# Editing an antibody Fv against a Leucobacter helix-turn-helix protein

The target was a helix-turn-helix protein from Leucobacter: MLLVRQEIGDVLRDFRLQKGRTLRQVAGDASVALGYLSEVERGQKEASSEILAAVADALDTPLSVILGEVSERLAIVEGLSLPMPSRVPDTVPVELVSGYGSELVTR

The starting Fv, numbered sequentially along each chain, was: VH: EVQLVESGGGLVQPGGSLRLSCAASGYDITYYIMNWVRQAPGKGLEWMGWILAQDDSEIYADSVKGRFTFSLDTSKSTAYLQMNSLRAEDTAVYYCARGLYSGTSDYWGQGTLVTVSS VL: DIQMTQSPSSLSASVGDRVTITCKASQNIDDELAWYQQKPGKAPKALIYSASRLASGVPYRFSGSGSGTDFTLTISSLQPEDFATYYCQQLDINSSTFGQGTKVEIK

Computed backbone of the complex, before any changes:
């Protein structure tokens, strides 16, 4: 079972790395201790809402975008509630093998 | 819900140019990498690079660097691929796909076919 | 440049078979690897994130394992809708590489 703080940490790390930023740069900009931010990214500490906002600002990314990504990842872990592809018949999907004729046409 | 829709593919002569569009909906494209991936007929997937509007950064694969240009119009939630000096080997289905660093391209468009032929 | 080598290039299997596809990186990529399924005429669909995380809506018969250089996608009991081509992708922000693909065909 994954903890919410692990997904939050992963998401913060992914946005930081996308920007090419070091932990030191983000921690400095957010006015948090380097070791504290490292533990937050690894899911070992729960960040307060104030710290999350400060880190989001340091990443130049709205907190709503960060939490939206966390929400999407949690839904994957929960295995529920995300829109699913249309249900297809057991043996032949709507994109029917016979309808497209293509799945086994070449080897 | 996140959706990506490519358009602008077609037949073009060698040496020609073509601009593809990728209309995104259901999220803010400003903060996510947009990958471009192509697939020649009967071949595998080839990563072409990405663009990120947030910091105006772009990375191109060597195979397209100098000939292709990524751009975005965030007000229209649309990414663009400008292809110049097209060659027969650029014939492929072109996809856009949303990504985030160390994450997978989790949403893909349906693709648009570009055929480069006399 | 990181090379990704998939094995096998193609395979034939029966419904109900256990199918294993491997992907080898030319250097350590930790867990930064994804698996995709592509059916003829369709866009790729993400199956596995971060080497082992199942994407939402993907049946539990799919699983991923490995870290470092050796990665495996397993289908525990092959179903008719699983006939497709499978790709691994190494995820580096500066340069990304797909494996050459593995075509899974019905026997």
């Amino acid at each position: 079972m994954l903890l919410v703080r692990q997904e939050i940490g992963d998401v913060l790390r992914d946005f930081r790395l996308q920007k090419g930023r070091t932990l030191r740069q983000v921690a400095g900009d957010a006015s948090v201790a380097l070791g504290y931010l490292s533990e937050v990214e690894r899911g070992q500490k729960e960040a307060s809402s104030e710290i999350l906002a400060a880190v989001a600002d340091a990443l130049d990314t709205p907190l709503s975008v960060i939490l939206g990504e966390v929400s999407e990842r949690l839904a994957i872990v929960e295995g529920l509630s995300l829109p699913m592809p249309s249900r297809v018949p057991d043996t032949v999907p709507v994109e029917l093998v016979s309808g497209y004729g293509s799945e086994l046409v070449t080897r | 819900e996140v959706q990506l829709v490519e358009s602008g593919g077609g037949l073009v002569q060698p040496g020609g140019s073509l601009r593809l569009s990728c209309a995104a909906s259901g999220y803010d494209i400003t903060y996510y990498i947009m990958n471009w991936v192509r697939q020649a007929p009967g071949k595998g997937l080839e990563w072409m690079g990405w663009i990120l509007a947030q910091d105006d950064s772009e990375i191109y694969a060597d195979s397209v660097k100098g000939r292709f240009t990524f751009s975005l119009d965030t007000s229209k939630s649309t990414a663009y691929l400008q292809m110049n000096s097209l060659r027969a080997e650029d014939t492929a289905v072109y996809y856009c796909a949303r990504g985030l660093y160390s994450g997978t391209s989790d949403y893909w468009g349906q693709g648009t076919l570009v055929t480069v032929s006399s | 440049d990181i090379q990704m080598t998939q094995s096998p290039s193609s395979l034939s299997a029966s419904v109900g078979d256990r199918v294993t596809i491997t992907c080898k990186a030319s250097q350590n990529i930790d867990d930064e690897l994804a698996w995709y399924q592509q059916k003829p005429g369709k866009a790729p669909k993400a199956l596995i994130y971060s080497a082992s995380r199942l994407a939402s809506g993907v049946p539990y018969r799919f699983s991923g394992s490995g870290s470092g250089t050796d990665f495996t996608l397993t289908i525990s009991s092959l179903q008719p809708e699983d006939f497709a081509t499978y790709y691994c992708q190494q995820l580096d922000i500066n340069s990304s590489t797909f494996g050459q693909g593995t075509k899974v065909e019905i026997k």

Every structure and binding outcome here was computed, not measured in an experiment.

## Round 1: heavy-chain isoleucine 33 to valine, leucine 52 to isoleucine

These edits seemed to diminish predicted affinity sharply. Both original side chains had rested against target Gln18, and the variant had no reliable pose. Reshaping them may have spoiled that fit.

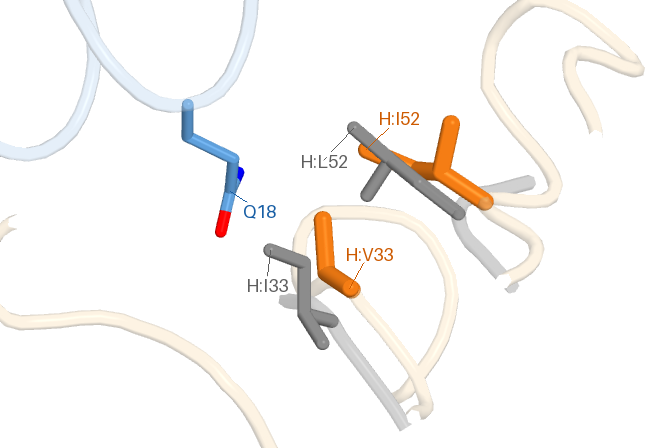
Heavy-chain isoleucine 33 to valine and leucine 52 to isoleucine beside target Gln18, with old side chains gray, new ones orange and target residues blue. In every panel, a dashed line is a polar contact in that particular model; the text follows the consensus of the predictions, so the two can differ.

## Round 2: heavy-chain isoleucine 33 to leucine

Built from the parent, still the starting design, the Leu33 variant was predicted to be much the weaker binder. It could not be placed confidently. Leucine is isoleucine's size but branches differently, suggesting that shape mattered beside target Gln18.

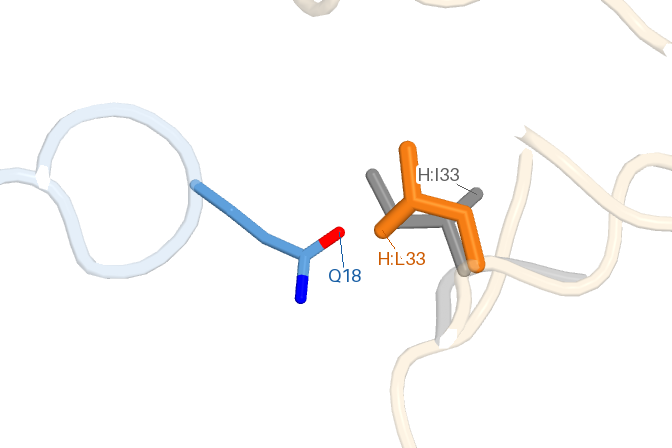
Heavy-chain isoleucine 33 to leucine, overlaid on the parent's pose beside target Gln18.

## Round 3: heavy-chain leucine 100 to lysine

Predicted binding after this edit was greatly reduced. Leu100, in CDR-H3, had touched target Asp14, Phe15 and Glu69. Despite those acids, lysine gave no dependable pose, perhaps because its charge was costly to bury beside the phenylalanine.

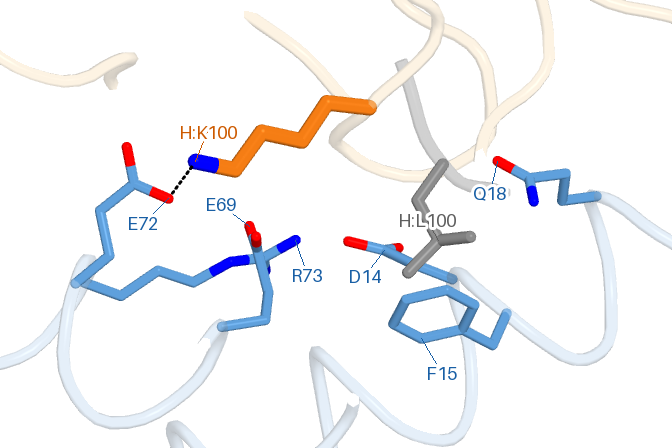
Heavy-chain leucine 100 to lysine near target Asp14, Phe15 and Glu69.

## Round 4: heavy-chain tyrosine 31 to glutamine, tyrosine 32 to arginine, leucine 100 to valine

This trio produced a far looser predicted binder than the parent. In CDR-H1, Tyr31 had covered target Thr61, Pro62 and Val65, while Tyr32 had met Phe15 and hydrogen-bonded to Glu69. No convincing pose emerged. Losing both rings plausibly hurt, though shortening Leu100 may have contributed.

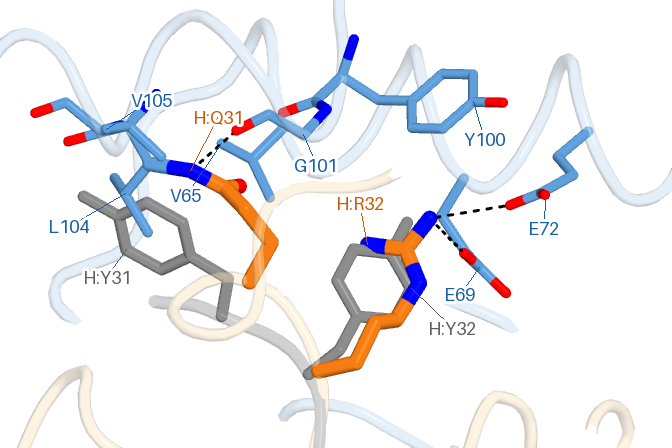
Heavy-chain tyrosine 31 to glutamine and tyrosine 32 to arginine near target Val65, Glu69 and Glu72.

## Round 5: heavy-chain tyrosine 31 to phenylalanine, tyrosine 101 to serine

For this variant, the modelled interface bound far worse. Tyr101 had lain against target Leu17 and Gln18, a surface serine is probably too small to cover. Position 31 lost only a hydroxyl, but the edits came together and the pose was uncertain.

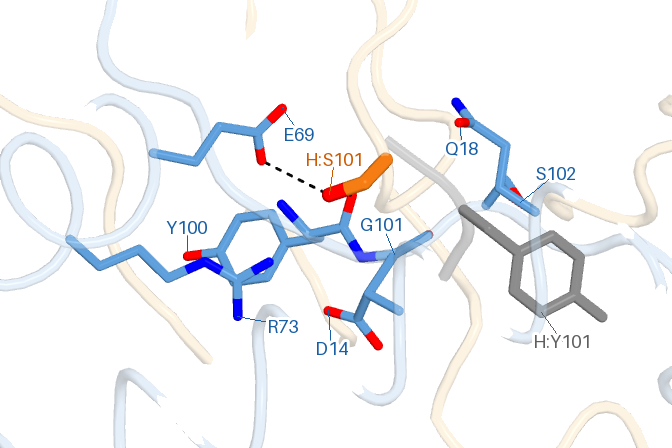
Heavy-chain tyrosine 101 to serine near target Asp14, Gln18, Glu69 and Arg73.

## Round 6: heavy-chain glutamine 54 to asparagine, threonine 104 to lysine

The pair seemed to enhance predicted affinity, and this variant became the parent. In CDR-H2, the shorter Asn54 kept a hydrogen bond to target Asp60's backbone and traded another from Thr61 to Lys19. Where Thr104 had made no steady contact, Lys104 formed a salt bridge with target Asp10 and lay against Arg73, despite their like charges. The pose shifted, bringing light-chain Tyr60 onto target Leu80. Either edit could have driven the gain.

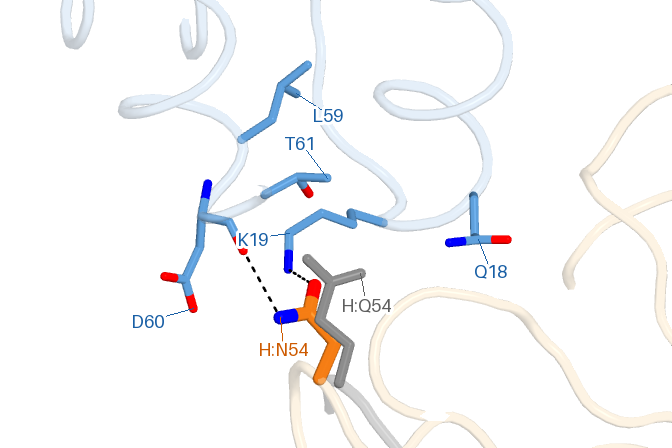
Heavy-chain glutamine 54 to asparagine near target Lys19, Asp60 and Thr61.

## Round 7: light-chain isoleucine 93 to tyrosine

Built from the new parent, the Tyr93 variant was the stronger predicted binder and was carried forward. Isoleucine in this CDR-L3 position had reached only target Gln18. The ring also covered Lys19 and Gly20, which probably helped. As the pose adjusted, heavy-chain Lys104 gained a salt bridge with target Glu7.

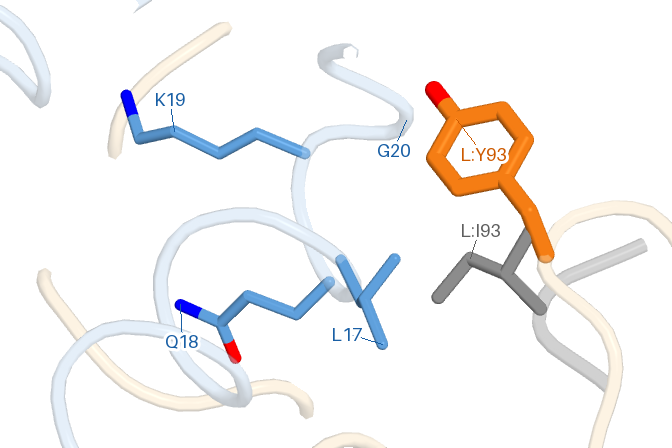
Light-chain isoleucine 93 to tyrosine beside target Leu17 through Gly20.

## Round 8: heavy-chain arginine 98 to alanine, serine 105 to asparagine

Computed binding after these edits fell steeply. Arg98 had formed salt bridges with target Glu69 and Glu72, and Ser105 had hydrogen-bonded to Glu69. Neither replacement held a steady contact, so the acidic patch probably lost important partners.

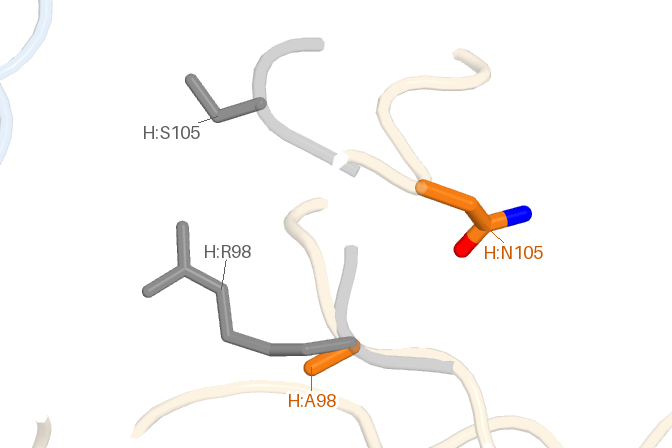
Heavy-chain arginine 98 to alanine and serine 105 to asparagine, with the parent overlaid on the new pose and no target residue close enough to draw.

## Round 9: heavy-chain leucine 52 to alanine

This edit gave a much looser predicted binder than the parent. No trustworthy pose remained. Alanine's methyl group likely could not replace leucine's packing against target Gln18.

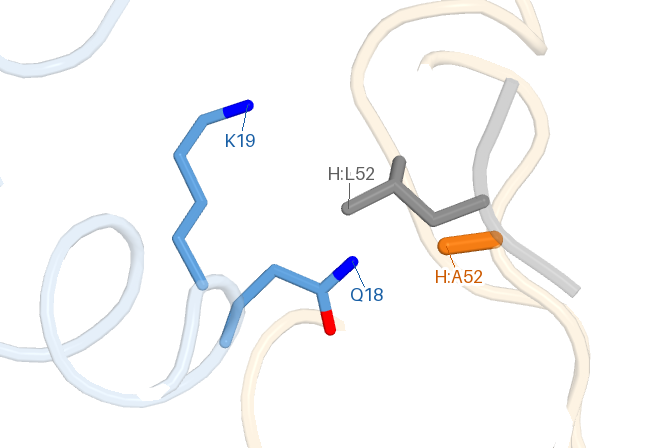
Heavy-chain leucine 52 to alanine near target Gln18 and Lys19.

## Round 10: heavy-chain asparagine 54 to glutamine, light-chain tyrosine 93 to isoleucine

For this double reversion, the interface was predicted to bind worse. Gln54 regained target Thr61, but both positions let go of Lys19. Heavy-chain Lys104 also lost target Glu7 and Arg73, suggesting that its contacts depended on how the other loops sat.

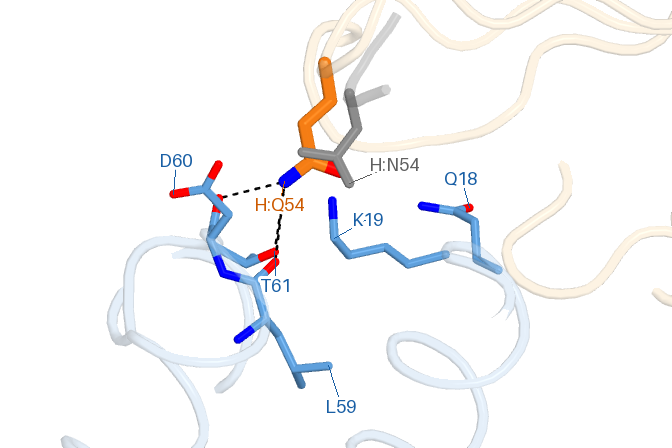
Heavy-chain asparagine 54 to glutamine near target Lys19, Asp60 and Thr61, with the parent overlaid on the new pose.

## Round 11: heavy-chain arginine 98 to valine

Valine seemed to diminish modelled affinity severely. It could not reproduce arginine's salt bridges to target Glu69 and Glu72, and the pose was unresolved. This single edit strengthened the case for a long, positive side chain here.

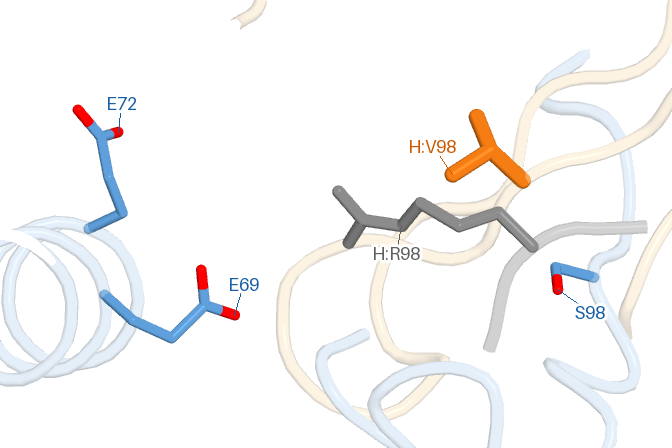
Heavy-chain arginine 98 to valine near target Glu69 and Glu72.

## Round 12: heavy-chain isoleucine 33 to alanine, glutamate 58 to threonine, aspartate 106 to glutamine

This variant was predicted to bind more strongly than its parent, and replaced it. Ala33 gave up packing against target Gln18 but kept its backbone hydrogen bond there. Positions 58 and 106 made no steady contact before or after, though shedding negative charge may have suited this acidic target.

In the shifted pose, heavy-chain Tyr101 hydrogen-bonded to target Leu17's backbone and heavy-chain Ser105 met target Arg73, while heavy-chain Leu100 lost its contacts. No single edit could take the credit.

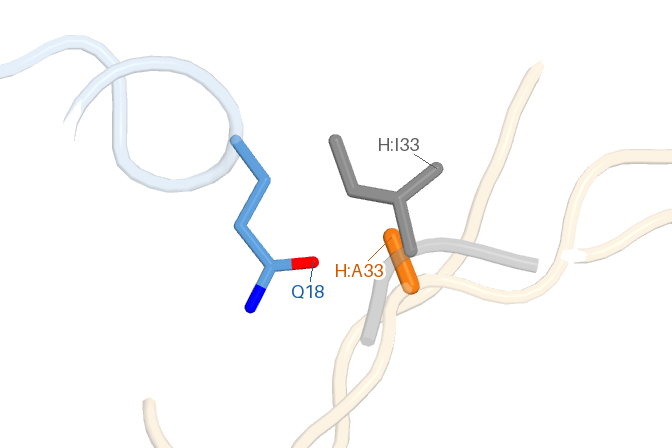
Heavy-chain isoleucine 33 to alanine beside target Gln18, with the parent overlaid on the new pose.

## Round 13: heavy-chain leucine 52 to tryptophan, light-chain serine 56 to leucine

Predicted binding after this pair was much reduced. Leu56 touched target Ile76, Val77 and Leu80, where serine had only grazed Ile76. However, Trp52 sat against target Lys19 instead of Gln18, and heavy-chain Asn54 lost its bond to that lysine. The bulky ring may have disrupted more than the leucine added.

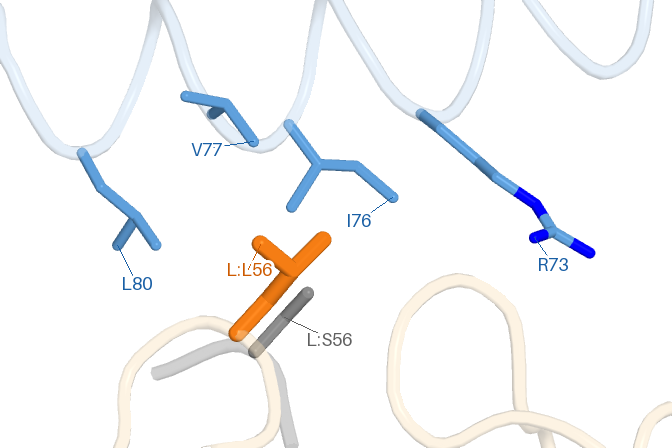
Light-chain serine 56 to leucine near target Ile76, Val77 and Leu80.

## Round 14: light-chain serine 50 to aspartate

The resulting binder was predicted to be about as tight as the parent, which stayed. In CDR-L2, aspartate turned a glancing contact with target Arg13 into a salt bridge, in a different pose. The contacts did not explain why this brought no gain.

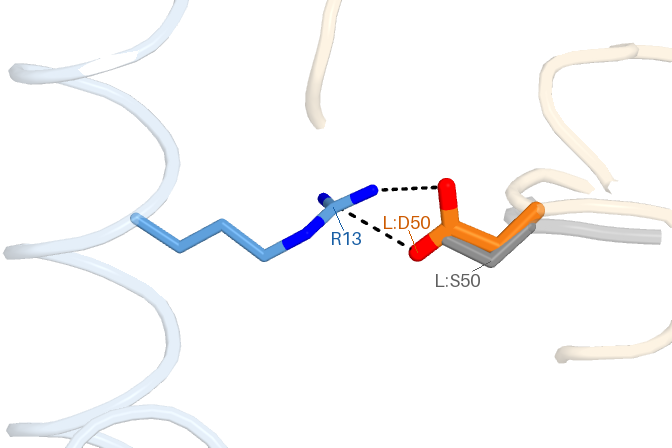
Light-chain serine 50 to aspartate beside target Arg13.

## Round 15: light-chain arginine 53 to glutamine, serine 56 to glutamine

For this variant, the computed interface bound about the same, and the edits were not kept. Position 53 lost its salt bridge with target Asp10, while Gln56 leaned on target Ile76 and hydrogen-bonded to Ser81. Gains and losses, including rearranged heavy-chain contacts, may have cancelled.

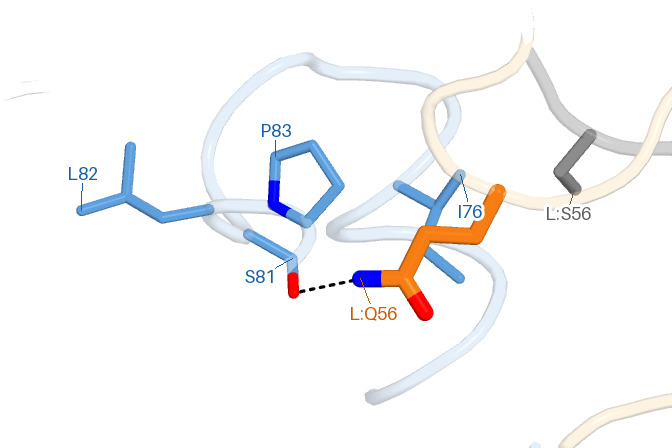
Light-chain serine 56 to glutamine near target Ile76 and Ser81.

## Round 16: heavy-chain tyrosine 31 to serine, serine 102 to glutamine

These edits seemed to cut predicted affinity drastically. No credible pose was found. Serine probably could not replace the ring over target Thr61, Pro62 and Val65, and glutamine may have crowded a spot where Ser102 had only brushed target Asp14 and Arg73.

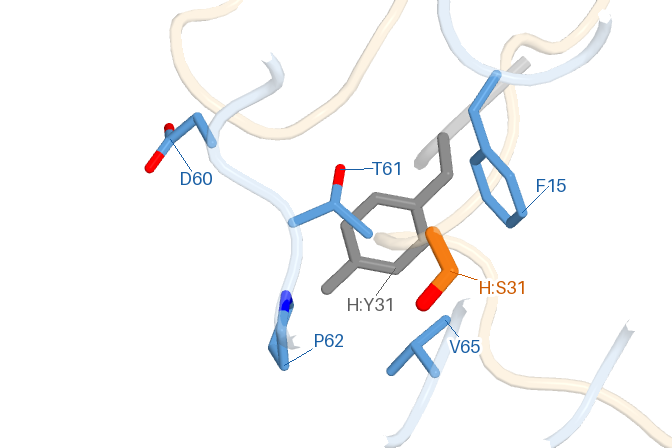
Heavy-chain tyrosine 31 to serine near target Thr61, Pro62 and Val65.

## The final design

The round 12 variant was the best overall, with far better predicted binding than the start. It carried heavy-chain Ala33, Asn54, Thr58, Lys104 and Gln106, plus light-chain Tyr93.

Its sequence was: VH: EVQLVESGGGLVQPGGSLRLSCAASGYDITYYAMNWVRQAPGKGLEWMGWILANDDSTIYADSVKGRFTFSLDTSKSTAYLQMNSLRAEDTAVYYCARGLYSGKSQYWGQGTLVTVSS VL: DIQMTQSPSSLSASVGDRVTITCKASQNIDDELAWYQQKPGKAPKALIYSASRLASGVPYRFSGSGSGTDFTLTISSLQPEDFATYYCQQLDYNSSTFGQGTKVEIK

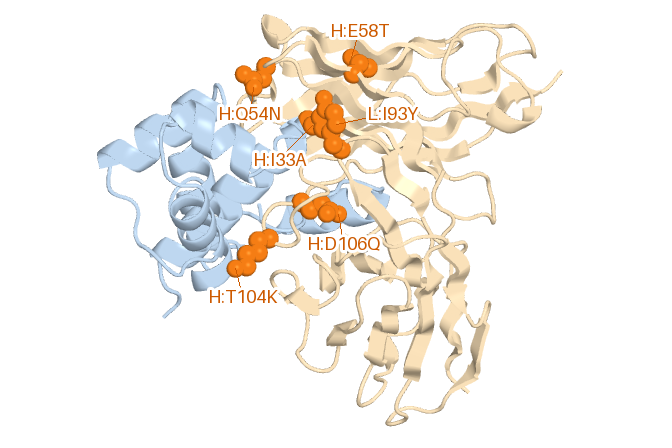
The final complex, with the target pale blue, the binder pale orange and side chains that differ from the start as orange spheres.

## What this target wants

Around target Leu17 to Gly20, the predictions favored aromatic rings at heavy-chain 101 and light-chain 93, a medium hydrophobic leucine at heavy-chain 52, and a short amide at heavy-chain 54. Heavy-chain 33 could be as small as alanine, at least alongside its companion edits.

Elsewhere on the heavy chain, they favored Arg98 facing target Glu69 and Glu72. Combined edits also pointed to Lys104 near target Glu7, Tyr31 over target Pro62, Tyr32 and Ser105 hydrogen-bonding to target Glu69, and neutral residues at 58 and 106.

The predictions argued against heavy-chain leucine at 33, lysine at 100, tiny or probably very bulky residues at 52, and removing Arg98 or the interface tyrosines. Extra contacts from light-chain 50 and 56 brought no predicted gain in the variants tried.